Editing a helical minibinder against a UBC-like protein

The target was a eukaryotic UBC-like protein: MAKIPRNFKLMEELEKGEKGIGDGTCSYGLKDGDDMLMSNWNGTILGPGHSVHENRIYSLSLYCGDHYPDVPPTVSFVSRINLPCVNQQTGQVDSSRLACLSNWKRTYGLETVLTELRREMASPQNRKLPQPPEGTFY

The starting binder had 75 residues: NLFEGLSPKEQKVQRKRIIRILRQKIRETKDMIKRLKKRMAKTGKKKQYAMSEAVFKEAIAFLKELKKELKELKQ

Predicted starting complex, target first:
């Protein structure tokens, strides 16, 4: 069966991000609106309630390479966060430690990644982890 | 192979499911083509036009492949 092409999928994601995704606790958009290849994206996650992340807004950078969506995006936090799947020196999300990145399906997208990261923040293991000061960056 | 390992009855069910998926993708792709035409007509910026035009060409080729697959499955 024919697979959705990379740029067609990214245009669909761009339009969805412009309208708002899910319940509004995550958002994403192009880093540069003139990025013809739609490779570089900004993401935001509102820290979940009932966690140490509550009311914090986390900024992320996502990169969709030439083989997206056959391969996952690479993902880095810009805002500092203490989370097991995030490298504390670089902010990079370790693909082996997030289910959607380690078991990637080409039907997943940027929303999938952001919502799974937010779910990790809310998990019992992570929701009380000591966090760096709000407003600090890698 | 989408039908590998399936009984004749299972193949018939899978065939109907694939046809439904293809028809939905065709509708979605046609809708995207309409929106891309609007983006190209509306933008005065060279890079924005080029981006939309590249996606438009991909969408046209994709639509052609989806229609070909649908025709083959309905034979």
């Amino acid at each position: 069966m024919a697979k959705i092409p990379r740029n067609f999928k990214l245009m669909e994601e761009l339009e969805k991000g412009e309208k708002g995704i899910g319940d509004g606790t995550c958002s994403y958009g192009l880093k540069d609106g003139d990025d013809m290849l739609m490779s570089n994206w900004n993401g935001t996650i509102l820290g979940p309630g009932h966690s140490v992340h509550e009311n914090r807004i986390y900024s992320l950078s996502l990169y969709c390479g030439d083989h997206y969506p056959d391969v996952p995006p690479t993902v880095s936090f810009v805002s500092r966060i203490n989370l097991p799947c995030v490298n504390q020196q670089t902010g990079q999300v370790d693909s082996s430690r997030l289910a959607c990145l380690s078991n990637w399906k080409r039907t997943y997208g940027l929303e999938t990644v952001l919502t799974e990261l937010r779910r990790e923040m809310a998990s019992p293991q992570n929701r009380k982890l000591p966090q760096p000061p709000e407003g600090t960056f890698y | 192979n989408l039908f590998e390992g399936l009984s004749p009855k299972e193949q018939k069910v899978q065939r109907k499911r694939i046809i439904r998926i293809l028809r939905q993708k065709i509708r979605e792709t046609k809708d995207m083509i309409k929106r891309l035409k609007k983006r190209m007509a509306k933008t005065g910026k060279k890079k924005q036009y080029a981006m939309s035009e590249a996606v438009f060409k991909e969408a046209i080729a994709f639509l052609k492949e989806l229609k070909k697959e649908l025709k083959e499955l309905k034979q």

The site comprised the target's N-terminal loop, Met1 to Pro5, a helix bearing Asn7, Phe8, Met11 and several glutamates, and a second loop, Gly33 to Met38. The binder laid two helices across it. All structures and binding outcomes here were computed, not measured at the bench. Each mutant was made from the incumbent, the best design so far, and its edits were kept only if it took the incumbent's place.

The first edit was Leu36Arg, in the binder's first helix, where leucine rested against target Met11. With it, the binder ranked far below the incumbent in predicted binding. The complex could no longer be placed reliably, probably because a long, charged side chain was a poor partner for the nonpolar methionine.

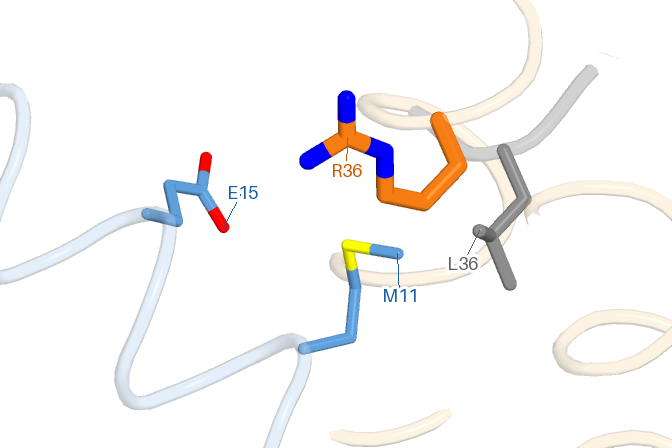
Leu36Arg near target Met11 and Glu15, with the old side chain gray, the new one orange and target residues blue. Throughout, dashed lines are the polar contacts of just the one model drawn; the text follows the consensus of the predictions, so the two can differ.

Val55Gly removed a second-helix side chain that contacted target Asn7, Phe8 and Met11. This mutant's predicted binding was much stronger, and it became the incumbent. Glycine only grazed those residues, but binder Lys47 now reached target Met36, binder Met51 reached target Leu30, and binder Ala54 reached target Asn7. Binder Glu28 no longer sat close to the like-charged target Glu12, although binder Arg39 lost its salt bridge to target Glu15. Glycine usually destabilizes a helix, so the gain suggests that valine had been propping the two surfaces apart.

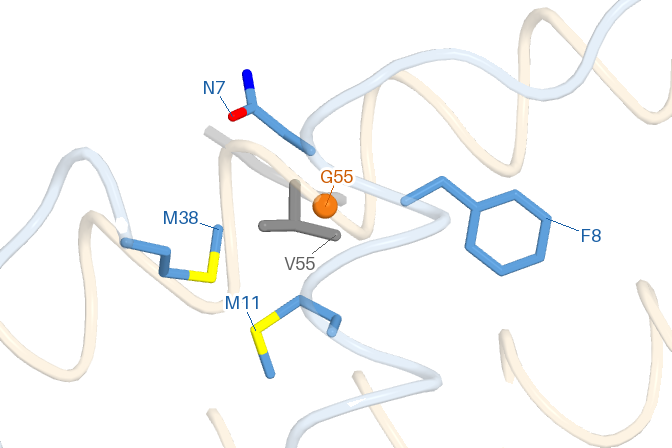
Val55Gly beside target Asn7, Phe8, Met11 and Met38.

Ile21Val, Arg39Leu and Ser52Gln came together. Binder Ile21 had brushed target Met1, binder Arg39 had lain against target Met11 while pairing with Glu18, and binder Ser52 had grazed the same Met11. The predicted consequence for complex formation was negligible. Valine and glutamine made fuller contact with their methionines, while leucine gave up the salt bridge and most of its packing, and contacts with the target's second loop thinned. Gains and losses may have cancelled.

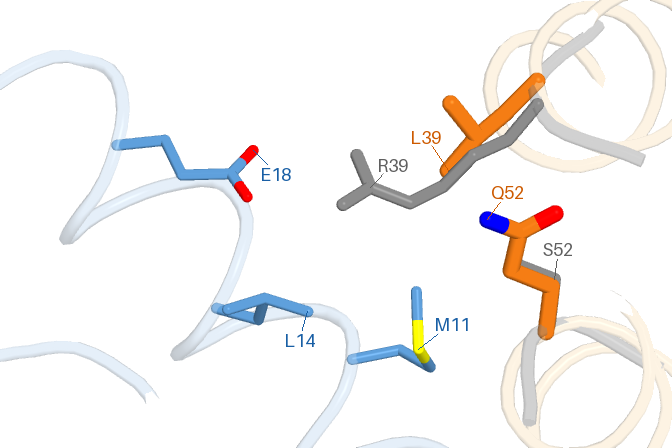
Arg39Leu and Ser52Gln with target Met11, Leu14 and Glu18.

Met32Leu, Ala54Ser and Phe62Tyr were combined next. Binder Met32 had spanned target Phe8, Met11, Glu12 and Glu15, binder Ala54 had met target Asn7, and binder Phe62 had nestled against target Ala2 through Pro5 and Phe8. Following these edits, the binder was predicted to bind far more weakly. Tyrosine kept the ring's contacts and serine hydrogen-bonded to target Asn7, but leucine retained only target Phe8, and binder Gln48 lost its hydrogen bond to target Gly33. Leucine's shorter reach was a plausible cause, though it was not isolated.

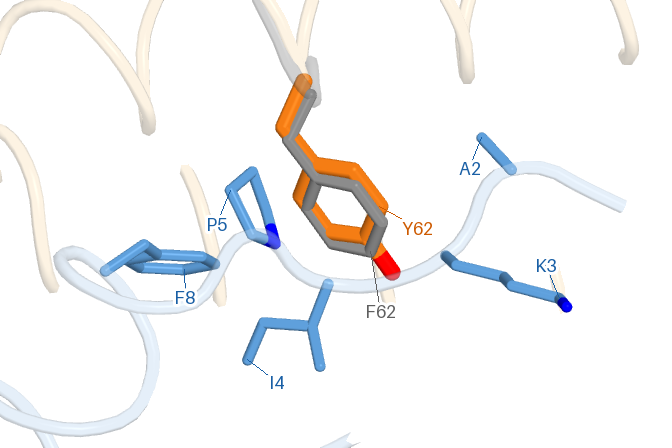
Phe62Tyr against target Ala2 through Pro5 and Phe8.

Met32Leu and Phe62Tyr then appeared with Ala59Gly, which removed a binder methyl group touching target Phe8. Affinity was expected to fall sharply. Leucine missed target Met11 and Glu15, glycine hardly reached target Phe8, and binder Arg39, Gln48 and Ala54 all lost contacts. Binder Ile33 gained a contact with target Phe8, but thinner packing along the target helix may have outweighed it.

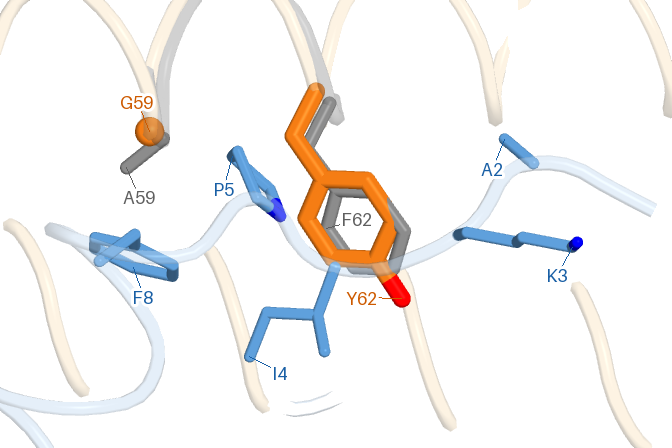
Phe62Tyr and Ala59Gly with target Ala2 through Pro5 and Phe8.

Thr29Ala shortened a first-helix residue that leaned on target Phe8. In sum, the prediction was a large setback. No dependable arrangement of the complex emerged. Threonine probably formed part of the enclosure around that ring, which alanine was too small to maintain.

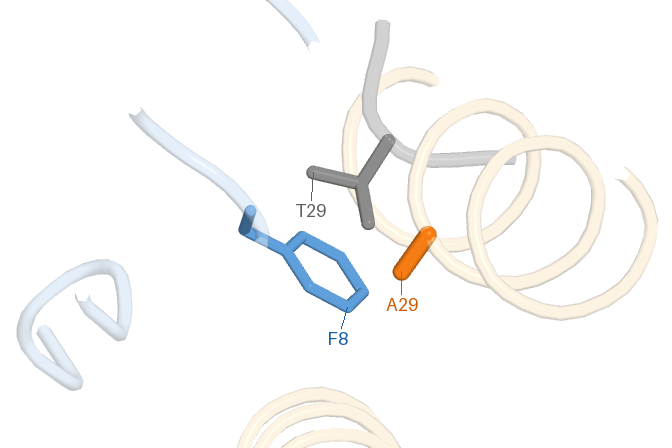
Thr29Ala beside target Phe8.

Lys57Asn changed a second-helix residue with no consistent target contact. With this edit, the binder ranked alongside the incumbent in predicted binding. Asparagine also stayed clear of the target, which probably explains why losing the charge mattered little.

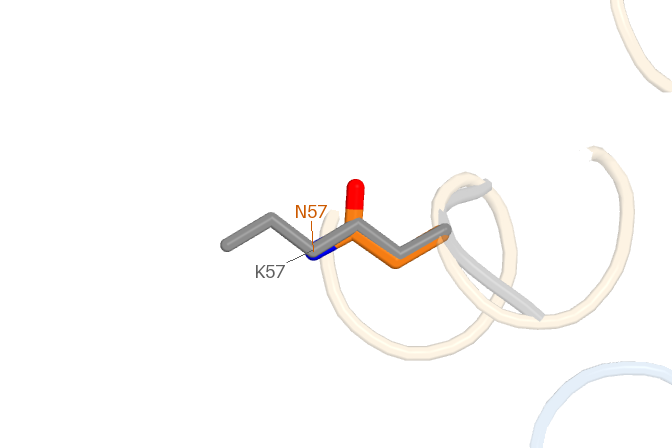
Lys57Asn, with no target residue near enough to draw.

Ala54His put a ring where the binder's methyl group had met target Asn7. The modelled binding of this mutant was weaker than the incumbent's. Histidine still touched that asparagine, but binder Met51 came away from target Met11, suggesting that the added bulk disturbed the neighboring fit.

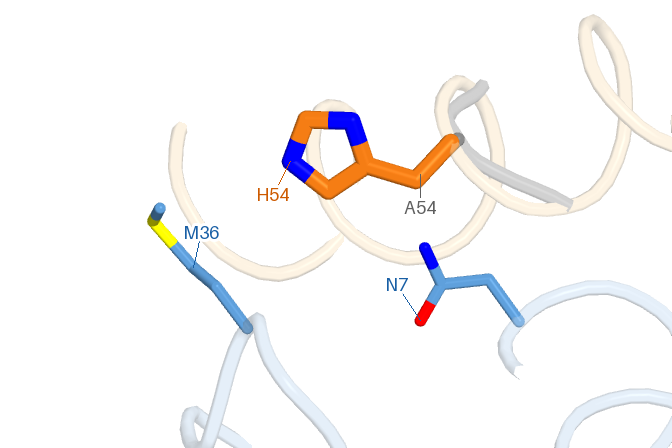
Ala54His near target Asn7 and Met36.

Phe62Tyr was then made alone, adding a hydroxyl to the binder ring that lay against the target's N-terminal loop and Phe8. It made essentially no difference to predicted complex formation. Tyrosine kept the same partners, so there appeared to be room for the hydroxyl. The earlier losses involving this edit therefore probably arose from its companions or from the combinations.

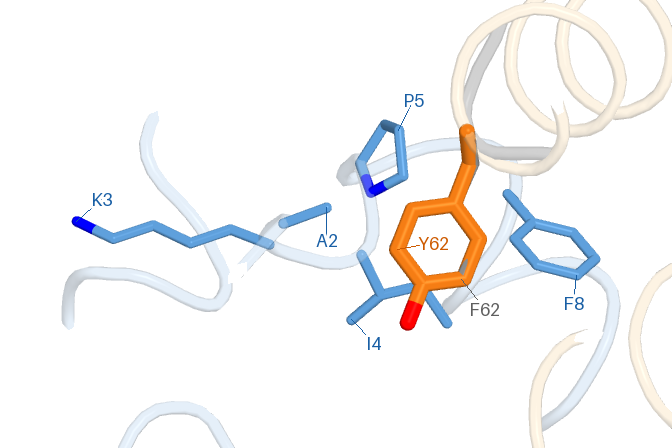
Phe62Tyr beside target Ala2 through Pro5 and Phe8.

Phe62Asn replaced that same ring with a small polar amide. After this edit, the binder was expected to hold the target much more weakly. The binder found no well-defined position, presumably because asparagine could not cover the nonpolar surface of target Ile4, Pro5 and Phe8.

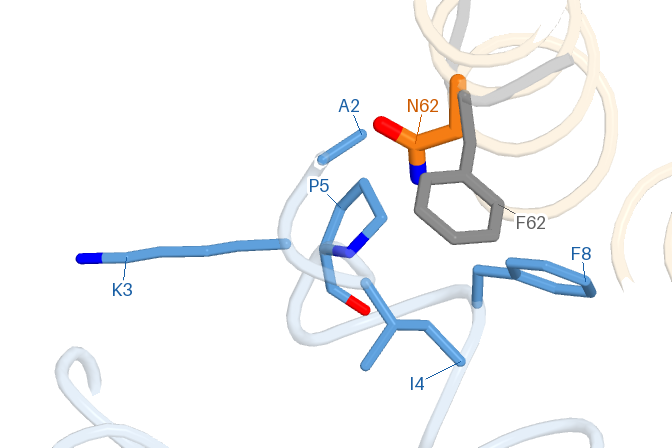
Phe62Asn laid onto the incumbent's pose, with target Ala2 through Pro5 and Phe8.

Phe62Val offered the ring's target partners a small, branched hydrocarbon. Predicted affinity dropped steeply. Again the complex was left uncertain, which suggests that hydrophobicity was not enough without the ring's size and flat shape.

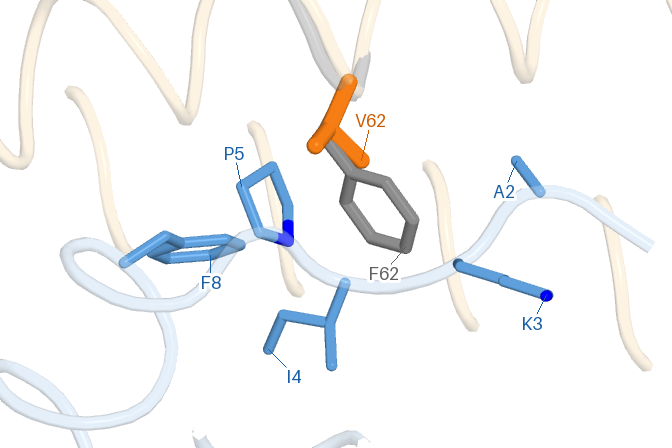
Phe62Val laid onto the incumbent's pose, with target Ala2 through Pro5 and Phe8.

Phe62Lys presented a long, flexible, charged side chain to the same patch. The computed result was a major setback. No convincing binding mode remained. Lysine had length, but probably could not supply a broad face, and burying its charge would be costly.

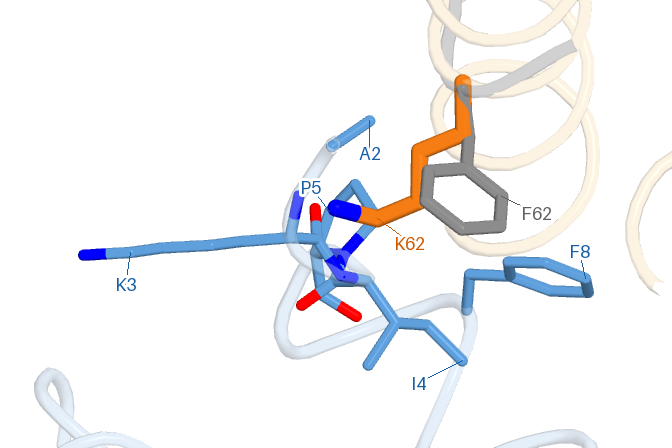
Phe62Lys laid onto the incumbent's pose, with target Ala2 through Pro5 and Phe8.

Glu69Phe altered a residue late in the binder's second helix that touched target Met1 and Ala2 and hydrogen-bonded to the latter's backbone. The mutant ranked well below the incumbent in predicted binding. Its placement on the target was unreliable. A phenyl ring cannot replace that hydrogen bond, which may have helped pin the target's N-terminus.

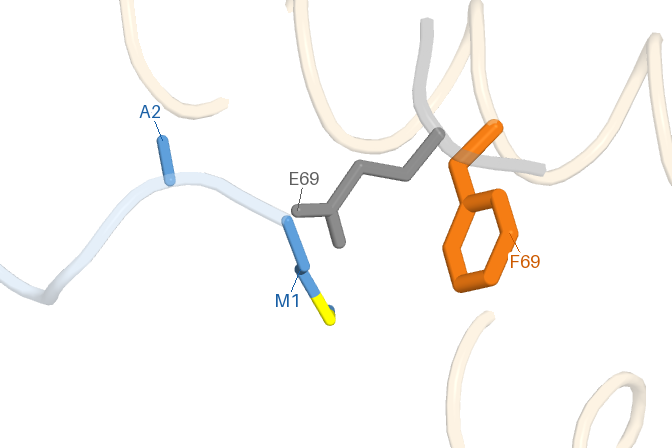
Glu69Phe beside target Met1 and Ala2.

Met32Leu and Phe62Tyr returned with Lys47Ala, which trimmed a binder lysine lying against target Asp34 and Met36. Binding was assessed as weaker in the prediction. Alanine and tyrosine preserved their positions' contacts, but leucine again missed target Met11 and Glu15, and binder Met51 exchanged target Met11 for Asp35. Every mutant containing Met32Leu had lost ground, making it the leading suspect, although it was never made alone.

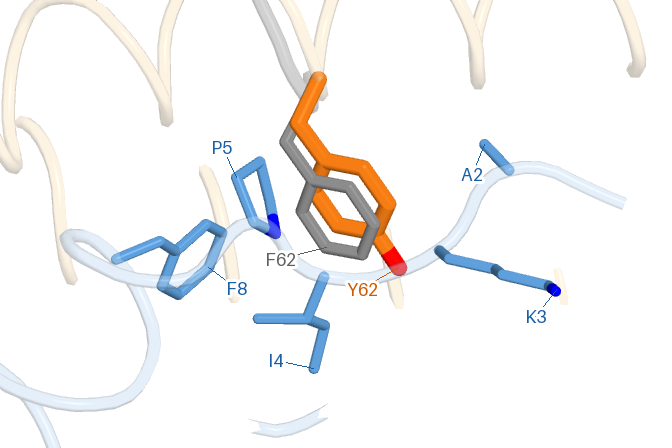
Phe62Tyr with target Ala2 through Pro5 and Phe8.

Lys25Gln, Ser52Asn and Gly55Ala were made together. Binder Lys25 had contacted target Met1, while binder Ser52 and Gly55 had only skimmed the target helix. Following these edits, modelled binding was much weaker. Glutamine drew back from target Met1, asparagine added little, and alanine pressed on target Asn7 and Met11. Binder Ala54 and Arg39 lost their respective contacts with that pair, and Arg39 regained its salt bridge to target Glu15. This partly recreated the starting arrangement, hinting that even a methyl at binder position 55 acted as a wedge, though the other edits may have contributed.

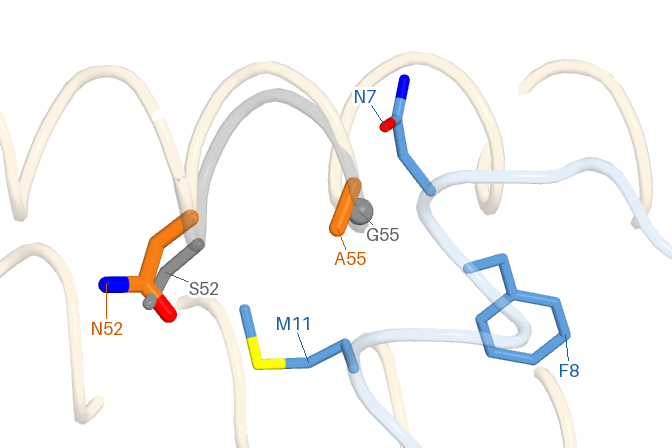
Gly55Ala and Ser52Asn near target Asn7, Phe8 and Met11.

Gln48Met, Ala59Leu and Phe62Gly changed the binder's hydrogen-bonding partner for the target Gly33 backbone, its methyl against target Phe8, and its ring against the N-terminal loop. Affinity was predicted to decrease greatly. There was no trustworthy complex to inspect. Losing the ring could have sufficed, judging from the single edits there, but the effects could not be separated.

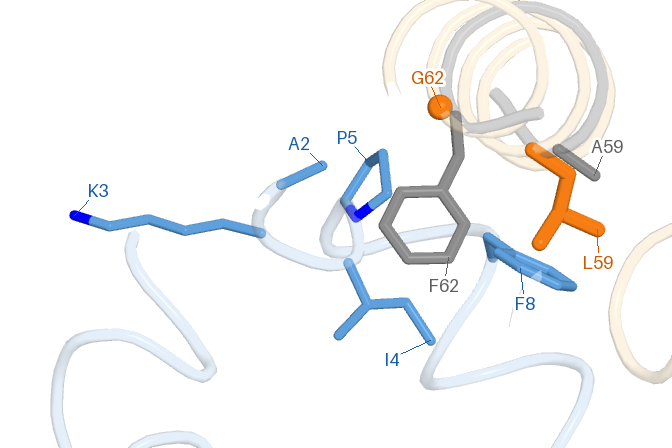
Phe62Gly and Ala59Leu laid onto the incumbent's pose, with target Ala2 through Pro5 and Phe8.

Ala59Arg put a long, positive side chain in place of the binder methyl touching target Phe8. Overall, this was a severe predicted setback. The binder had no settled position, probably because arginine could not fit into a tight, nonpolar space beside the ring.

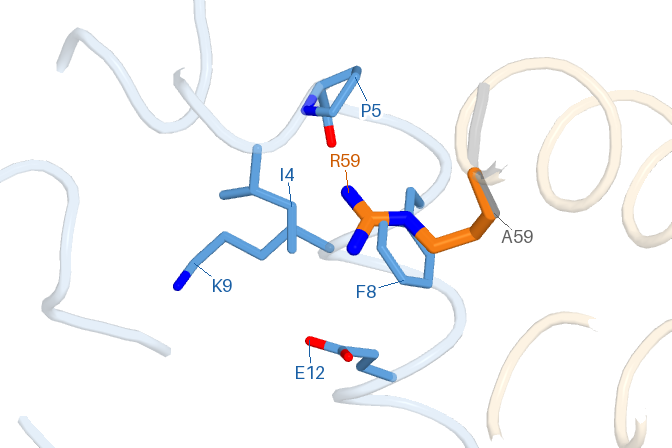
Ala59Arg laid onto the incumbent's pose, with target Ile4, Pro5, Phe8, Lys9 and Glu12.

Lys47Ala, Lys64Ala and Glu69Asp formed the next mutant. Binder Lys47 had touched target Asp34 and Met36, binder Lys64 had no lasting target contact, and binder Glu69 had held target Met1 and Ala2. With these edits, the binder ranked above the incumbent in predicted binding and replaced it. Binder Ala47 kept the loop contacts, Ala64 stayed off the interface, and Asp69 retained the contact with target Met1 and the hydrogen bond to the target Ala2 backbone. Binder Leu2, Leu36 and Leu66 newly met target Met1, Phe8 and Ala2, respectively, while binder Lys25 left target Met1. The shorter acid may have drawn the target's N-terminus closer, but no single edit could be credited.

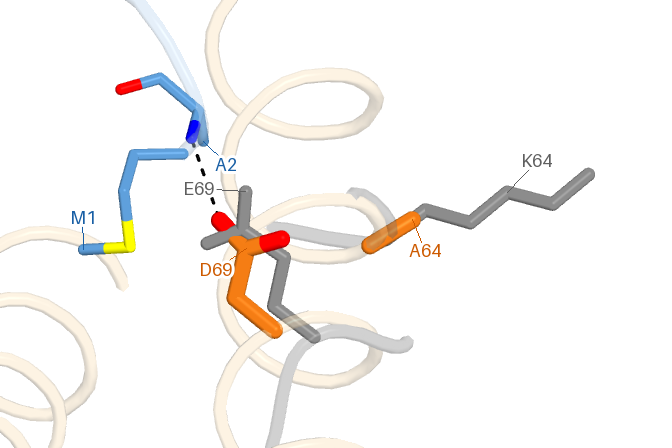
Glu69Asp and Lys64Ala with target Met1 and Ala2.

Ala54Ser added a hydroxyl to the binder residue facing target Asn7. This mutant's computed binding was on par with the new incumbent's, so the edit was not kept. Serine maintained the contact, which, set beside the histidine result, suggests that small size mattered more here than polarity.

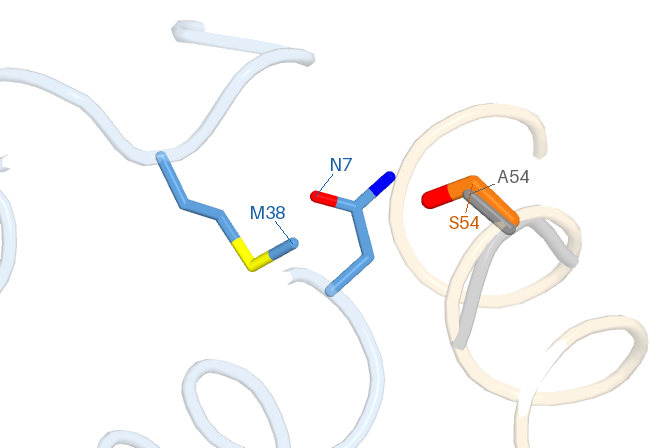
Ala54Ser near target Asn7 and Met38.

The best design overall carried Lys47Ala, Val55Gly, Lys64Ala and Glu69Asp. Its interface was modelled with confidence, and its predicted binding was far better than that of the starting binder.

Its sequence was: NLFEGLSPKEQKVQRKRIIRILRQKIRETKDMIKRLKKRMAKTGKKAQYAMSEAGFKEAIAFLAELKKDLKELKQ

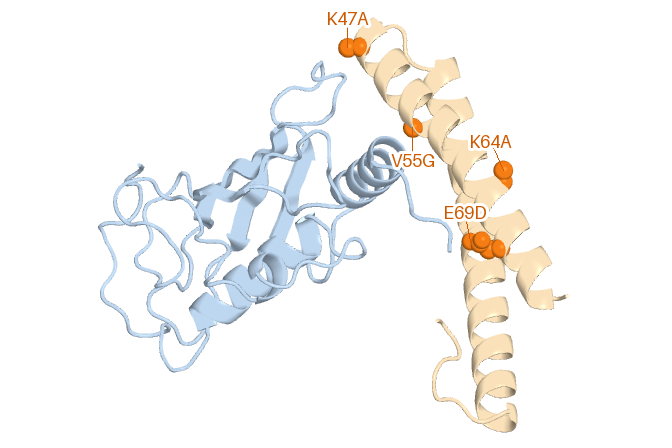
The final complex, with the target pale blue, the binder pale orange and side chains that differ from the start shown as orange spheres.

The predictions favored a binder that fitted closely around target Phe8 and Met11. On the binder's first helix, that meant keeping Thr29, a nonpolar Leu36 and probably the long, flexible Met32, with Arg35 and Arg39 pairing with target Glu15 and Glu18, although Arg39 was replaceable in one combination. On its second helix, they favored small residues facing the target helix: glycine at 55, alanine at 59, and alanine or serine at 54. Binder position 62 needed an aromatic ring, either phenylalanine or tyrosine, and position 69 did best with an acid able to hydrogen-bond to the target Ala2 backbone. Binder Glu58, hydrogen-bonded to target Asn7 and Phe8, and binder Met51, set among target Met11, Leu30, Met36 and Met38, also looked central but were never edited. The predictions argued against arginine at binder positions 36 and 59, bulk at 54 and 55, trimming Thr29, removing the ring at 62, and exchanging the acid at 69 for a large hydrophobic group.